Minibinder variants against a GAF domain-containing protein

The target is a GAF domain-containing protein, possibly just one domain of it: MRETKRRSDPLLCAVAAAQGRADQPDALYSALDDALKSAIGHKLFTILTYDDDTNEAARVYSNLPGPYPAGGRKRLAAGPWTEAVLDRGEAYIGRTGDDLREVFSDHELIASLGCASVLNMPVRWRGRTLGSLNLLHEAAWYGEDDVSACLPFAQLALPALLIQS

The starting binder has 78 residues: SEEQLREKEALYRYAKKLVEQIEDELTEEEKEKFKAYLDRMLEIIETGEDAEEEFAQIYKNIKDELSEKNLDVGAFLI

Predicted starting complex, target first:
């Protein structure tokens, strides 16, 4: 008997519906910003793209464009973070300001925004990381449950990342 | 506001740090340009001038110009 209908996650549905809007990719990125703020929480939210052929990153979205403007490209140096997030497709969680100091050269700027924890969530396609959703908040905000919660949102970014590639 | 002032101070300190880390890679003309950028950011902070768009544009110019030269050692992990 099917008296109880399955219910879709309203926030996921909102992001999926945003893909139909004309003003892409900004409509999708803004919808991800709104949905992830509600579902997980963030003070700073950015989206990066990665070009595996040139080993370059570019920021394509920021909810705080003053300190973290969209635009620009930078060649990435190989290291533990890029090996985990880009090569292996693993989410990175920095839990404290000390964690961030070890990984992020801009840790003082991050702290000035009231942030001391981070989730870097890779967006994966055919074994490659095409981009990342990056969420930052107060210390100890993110844990492994947030990786699982973020995953379906991150993968909804693929249409925008594939077209831009 | 005090929050906005703290943010500008943090942006100024970060931009200054980026330029200082690669100063030896810059020509004298480039050093003068980045110094002028940083001096104007500091002037806006110290005087309390209402120049939010100008401040943000200067910061973006520094970041973009360093990036064009492959000298932006700042994080692109966020």
């Amino acid at each position: 008997m099917r008296e109880t209908k399955r219910r879709s996650d309203p926030l996921l549905c909102a992001v999926a519906a945003a893909q139909g809007r004309a003003d892409q990719p900004d409509a999708l990125y803004s919808a991800l910003d709104d949905a992830l703020k509600s579902a997980i929480g963030h003070k700073l939210f950015t989206i990066l793209t990665y070009d595996d052929d040139t080993n370059e990153a570019a920021r394509v979205y920021s909810n705080l464009p003053g300190p973290y403007p969209a635009g620009g490209r930078k060649r990435l140096a190989a290291g533990p973070w890029t090996e985990a997030v880009l090569d292996r497709g693993e989410a990175y969680i920095g839990r404290t300001g000390d964690d961030l100091r070890e990984v992020f050269s801009d840790h003082e700027l991050i702290a000035s925004l009231g942030c001391a924890s981070v989730l870097n969530m890779p967006v994966r396609w055919r074994g490659r990381t095409l981009g990342s959703l990056n969420l930052l908040h107060e210390a100890a905000w993110y844990g492994e449950d947030d990786v699982s919660a973020c995953l379906p949102f991150a993968q909804l970014a693929l249409p925008a990342l594939l077209i831009q590639s | 506001s005090e929050e906005q002032l703290r943010e500008k101070e943090a942006l100024y300190r970060y931009a200054k740090k980026l330029v200082e880390q690669i100063e030896d890679e810059l020509t004298e003309e480039e050093k003068e340009k980045f110094k002028a950028y940083l001096d104007r950011m500091l002037e806006i902070i110290e005087t309390g001038e209402d120049a939010e768009e100008e401040f943000a544009q200067i910061y973006k110019n520094i970041k973009d110009e360093l990036s064009e030269k492959n000298l932006d050692v700042g994080a692109f992990l966020i």

The target's site includes nonpolar residues (W81, F104, L109, I110, L113, L136), basic ones (R59, R73, K74, R75), acidic ones (D106, E108) and a loop bearing P67 and P69. All structures and outcomes here are computed, not measured, with each effect resting on how a predicted interface scores. Each design is made from the parent, meaning the best design so far, and its mutations carry forward only if it beats that parent.

1. The mutations are A to N at position 56, F to N at 76 and I to A at 78. Binder A56 has no steady partner, F76 lies against target A57, A58, G72 and K74, and I78 against target Y68, F104, I110 and L136. The design comes out far ahead in the prediction and becomes the parent. Binder N56 meets target G66, while N76 moves to target W81, V103 and F104, hydrogen bonding to the V103 backbone. That relocation may outweigh the packing lost at position 78, though no mutation is isolated.

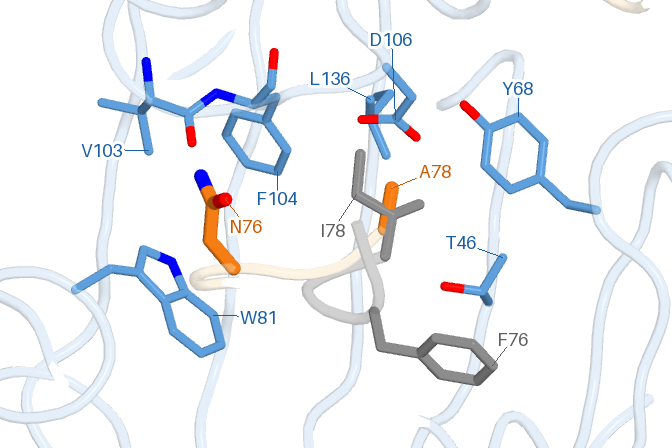
I to A at 78 and F to N at 76, old side chains gray and new orange, with target residues including W81, F104 and L136 in blue. These views use one predicted model apiece and draw its polar contacts as dashes; the text counts only contacts that most of the models share.

2. S becomes Q at position 67, and N becomes D at 70. Binder S67 hydrogen bonds to the target's R73 backbone, and N70 grazes target E56 and R75. By the score, this is far inferior. The binder cannot be placed reliably, so loss of the serine's short-range bond is only a possible cause.

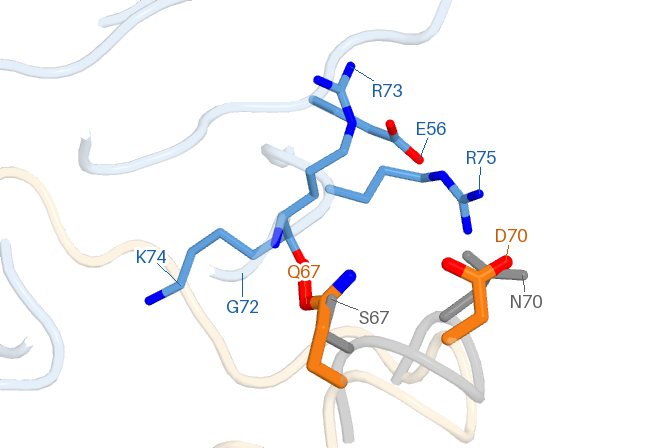
S to Q at 67 and N to D at 70, with target E56, R73 and R75.

3. Next come E to I at position 7 and A to I at 78. Binder E7 touches target L113, and A78 touches target L136. The pair comes out ahead and is kept. Binder I7 covers target S112 and L113, while the restored I78 adds target F104 and I110. Both plausibly help by burying nonpolar surface.

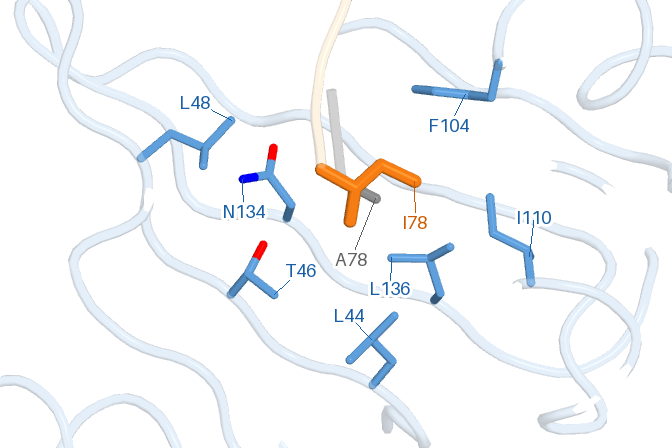
A to I at 78, with target F104, I110 and L136.

4. This design has S to N at position 67 and A to M at 75. The serine bonds to the target's R73 backbone, and the alanine skims target L76, A77, W81 and T82. It is inferior by the score. Binder M75 gains packing against target L76 and W81, but N67 rests on target R73 and K74 without the hydrogen bond, perhaps a poor trade.

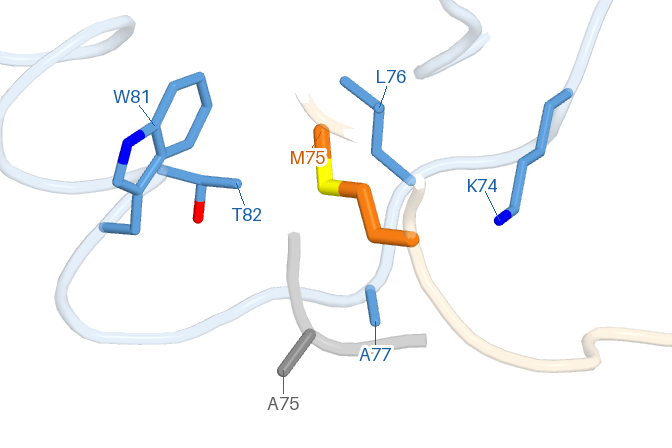
A to M at 75 near target L76 and W81, with the old binder laid onto the new pose.

5. Here L goes to Q at position 11, N to Y at 56 and S to N at 67. The old residues contact target P67 and L109, G66, and the R73 backbone, respectively. The prediction puts the design behind. Binder Y56 spreads over target P65, G66 and P69, and Q11 bonds to the target's G66 backbone but leaves L109. Losing that nonpolar contact and the serine's bond may outweigh the gains.

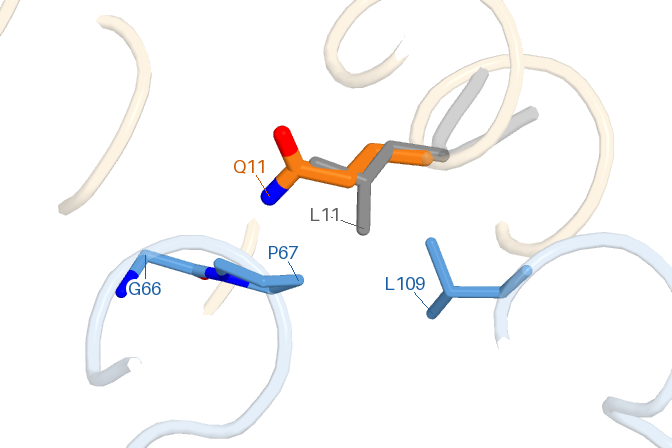
L to Q at 11, with target G66, P67 and L109.

6. The tail takes L to F at position 77 and I to H at 78. Binder L77 sits against target L48 and K74, and I78 against target F104, I110 and L136. The result is inferior to the parent. Binder F77 broadens its contacts and H78 hydrogen bonds to target D106 and N120, but target I110 is released and binder N76 loses target V103. The new bonds may not repay that disturbance.

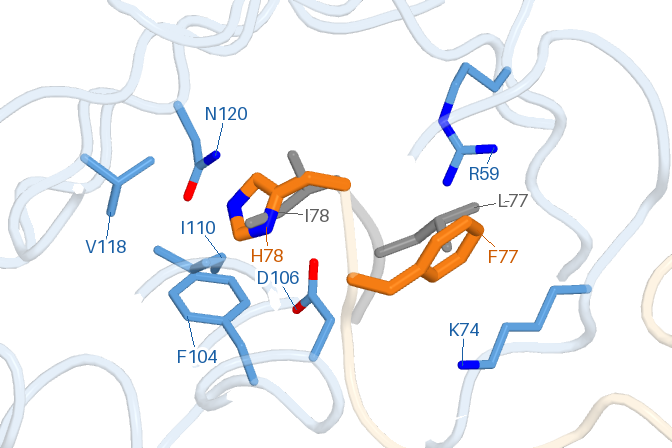
I to H at 78 and L to F at 77, with target K74, D106, I110 and N120.

7. In the first helix, R becomes M at position 6 and L becomes F at 11. Binder R6 only brushes target S112, whereas L11 fits against target P67 and L109. This comes out far behind. No dependable complex is predicted, so contacts cannot show whether the ring is too bulky or the arginine is missed.

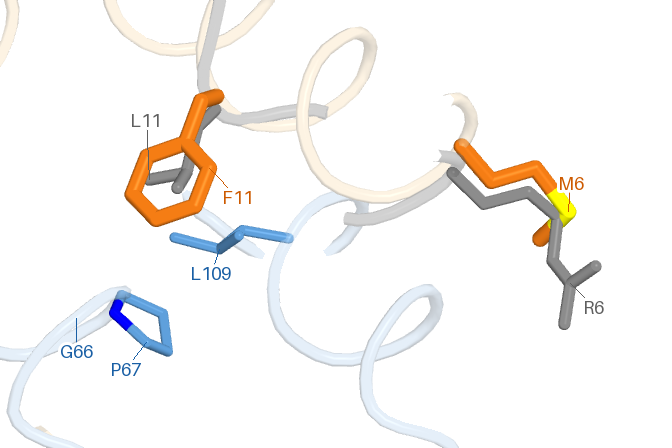
L to F at 11 and R to M at 6, with target G66, P67 and L109.

8. The mutations are Y to N at position 14 and N to Y at 76. Binder Y14 leans on target D106, and N76 on target W81, V103 and F104. The score rates the design far inferior. Binder N14 finds no steady partner, and Y76 shifts to target K74, as the starting phenylalanine did. Both changes probably loosen the hold on the target's V103 to D106 stretch.

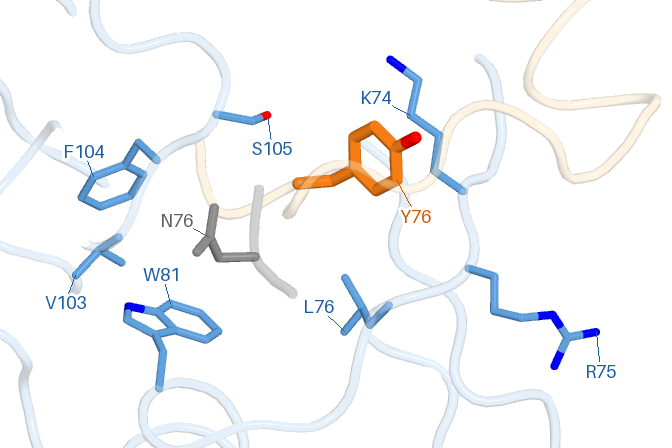
N to Y at 76, with target K74, W81, V103 and F104.

9. Y to N at position 14 now accompanies D to E at 72. The tyrosine touches target D106, while the aspartate touches target K74 and pairs backbones with R75. The design falls far behind in the prediction. Binder E72 keeps both contacts, but N14 hardly reaches the target, making the lost ring the likelier cause.

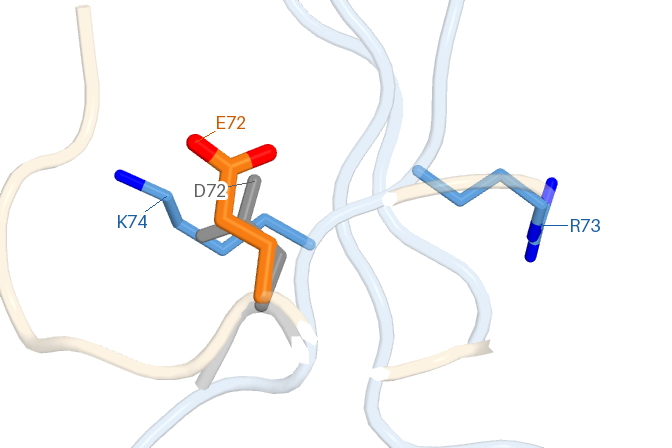
D to E at 72, with target R73 and K74.

10. I changes to E at position 7, and S to E at 67. Binder I7 covers target S112 and L113, and S67 bonds to the target's R73 backbone. This is far inferior by the score. The binder's placement is uncertain, but in general glutamate can neither offer isoleucine's nonpolar surface nor donate serine's hydrogen bond.

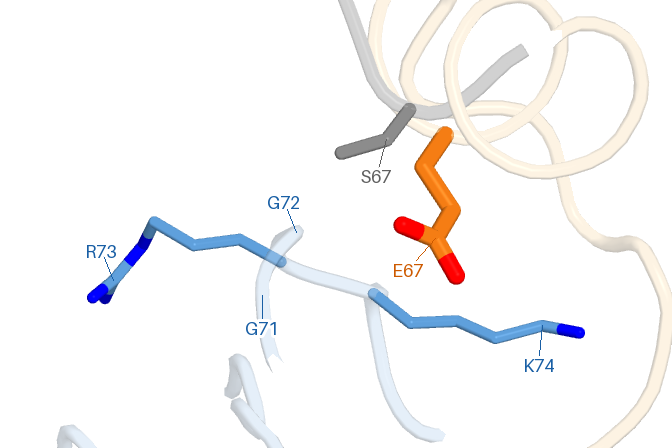
S to E at 67, with target G72, R73 and K74.

11. This design combines Y to R at position 14, V to L at 73 and G to L at 74. Binder Y14 contacts target D106, V73 contacts target R75, and G74 pairs backbones with target R75 and A77. It comes out far behind. Leucine might disrupt the glycine's close backbone pairing, but there is no trustworthy structure to check.

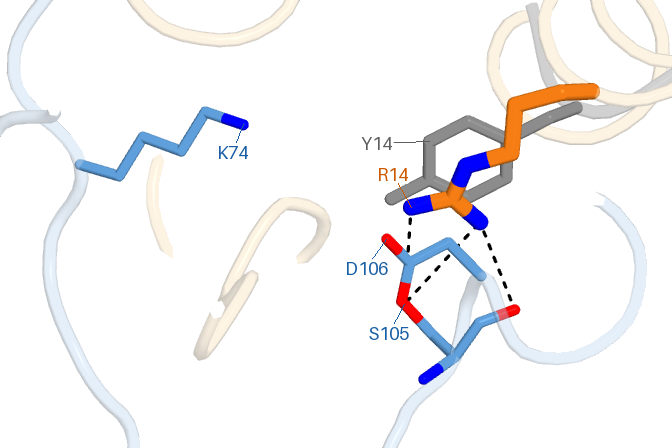
Y to R at 14, with target K74, S105 and D106.

12. V becomes E at position 73, N becomes M at 76 and I becomes W at 78. They start out against target R75, the W81 patch and the I110 pocket, respectively. By the score, the design is far inferior. Binder E73 moves to target S105, M76 retains only target W81, and W78 keeps just a backbone bond to target R59. The tail appears to be unseated.

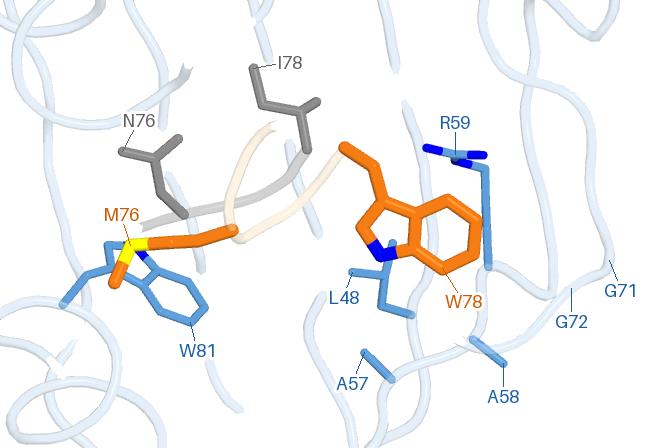
I to W at 78 and N to M at 76 with target L48, R59 and W81, the old binder laid onto the new pose.

13. Next are R to Y at position 13 and V to L at 73. Binder R13 forms a salt bridge with target E108, and V73 rests on target R75. The prediction leaves this far behind the parent. Binder Y13 has no stable contact, and L73 merely skims target K74 and S105. The first helix also loses other contacts, suggesting a wider shift.

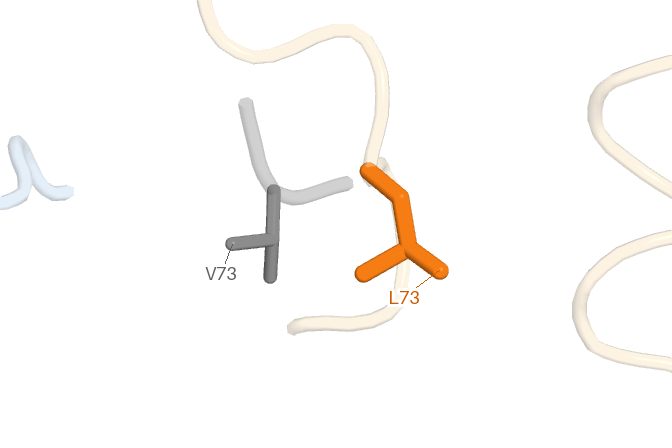
V to L at 73, with the old binder laid onto the new pose and no target residue near enough to draw.

14. The mutations are D to Q at position 72, L to M at 77 and I to W at 78. Binder D72 meets target K74 and R75, L77 meets target L48 and K74, and I78 occupies the target's I110 pocket. The outcome is a far inferior score. Binder W78 packs widely in the pocket, yet Q72 and M77 almost disengage. Accommodating the large ring may cost the rest of the tail its fit.

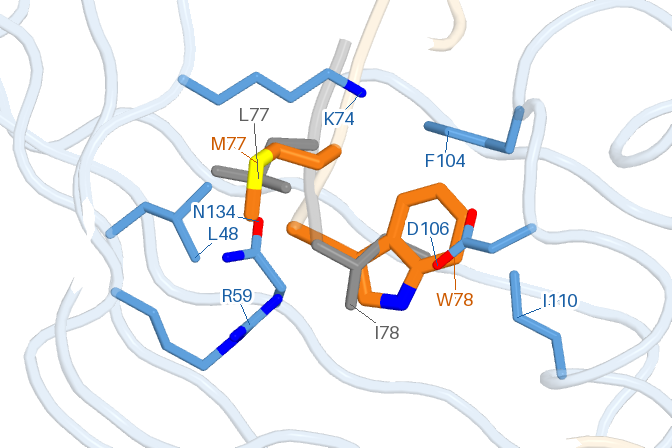
I to W at 78 and L to M at 77, with target L48, R59, F104 and I110.

15. A goes to G at position 10, and N to Y at 76. Binder A10 touches target L109, and N76 the target's W81 patch. This design lands far behind in the prediction. Binder G10 scarcely reaches target L109, and Y76 turns to target A57, R59 and K74. Backbone bonds to target R75 and A77 are lost, so the tyrosine probably reroutes the tail.

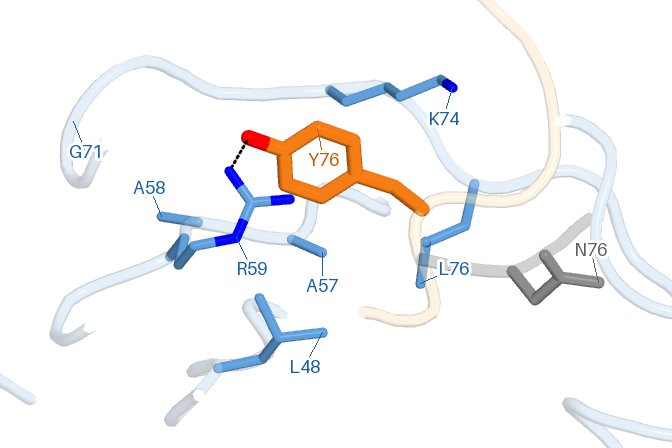
N to Y at 76, with target A57, R59 and K74.

16. Here I becomes L at position 7, V becomes E at 73 and G becomes Q at 74. The old residues contact target S112 and L113, R75, and the R75 and A77 backbones, respectively. It proves far inferior by the score. Binder E73 stays on target R75, but Q74 loses the backbone pairing and L7 moves to target P67. Both helix and tail seem displaced.

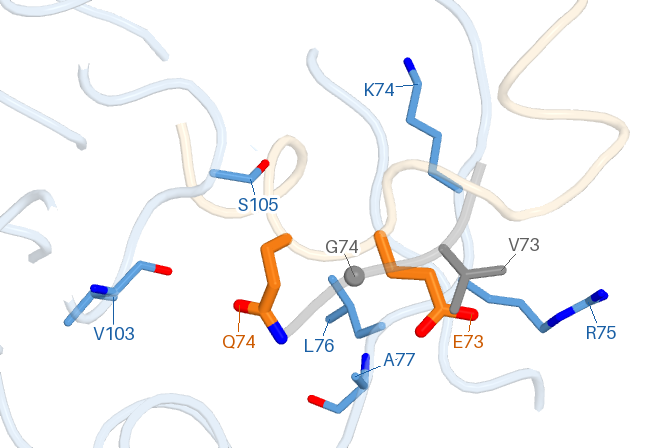
G to Q at 74 and V to E at 73, with target R75, A77 and S105.

17. The tail takes N to L at position 76 and L to E at 77. Binder N76 contacts target W81, V103 and F104, and L77 contacts target L48 and K74. The design comes out ahead and becomes the parent. Binder L76 nestles against the target's L76, W81 and F104 and pairs backbones with S105. Binder E77 forms a salt bridge with target R59, and binder D72 gains one with target K74. Nonpolar packing and charge matching may both contribute.

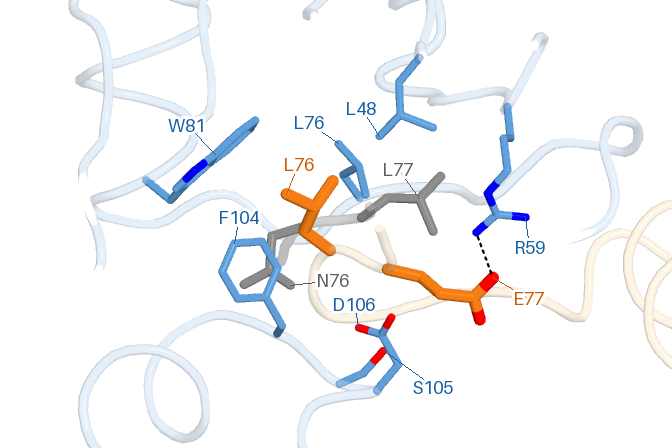
N to L at 76 and L to E at 77, with target R59, W81, F104 and S105.

18. Y changes to F at position 59, and L to H at 76. Binder Y59 lies on target P69, and the leucine on the target's W81 patch. By the score, this is inferior. Binder F59 shifts to target P67, while H76 keeps the patch and bonds to the target's V103 backbone. These contacts give no clear cause, though binder K63 now approaches target R59 and may repel it.

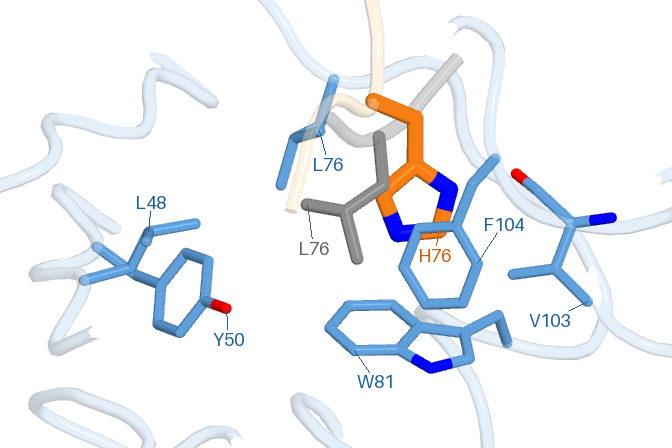
L to H at 76, with target L76, W81, V103 and F104.

The best overall is design 17, far ahead of the start and with a confidently predicted interface: SEEQLRIKEALYRYAKKLVEQIEDELTEEEKEKFKAYLDRMLEIIETGEDAEEEFNQIYKNIKDELSEKNLDVGALEI

Its net mutations are E to I at position 7, A to N at 56, F to L at 76 and L to E at 77.

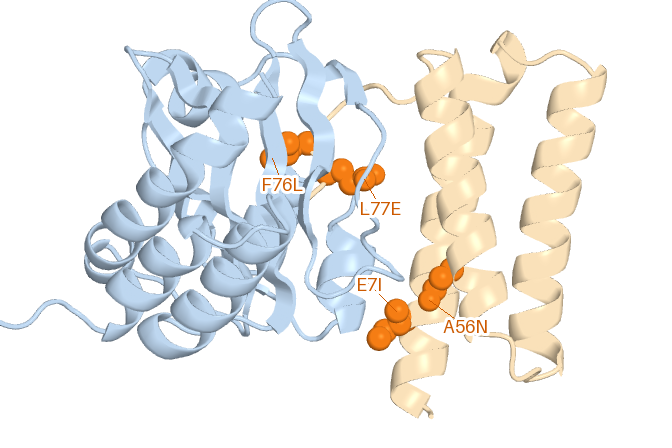
The whole final complex, target pale blue and binder pale orange, with side chains that differ from the start as orange spheres.

Since the mutations come in groups, preferences at single positions are inferences. The predictions favor a binder tail that pairs backbones with target R75 and A77, with an acid at position 72, valine at 73 and glycine at 74. They favor leucine at 76 for target W81 and F104, glutamate at 77 for target R59, and isoleucine at 78 for the target's I110 and L136 pocket.

On the binder's helices, they favor nonpolar I7, A10 and L11 over target L109 and L113, arginine at 13 near target E108, tyrosine at 14 against target D106, and a small hydrogen bond donor, serine, at 67. Binder N56 and Y59 cover the target's G66 to P69 loop. The changes to avoid, by these predictions, are phenylalanine or tyrosine at 76, histidine or tryptophan at 78, larger residues at 67 or 74, and loss of the ring at 14.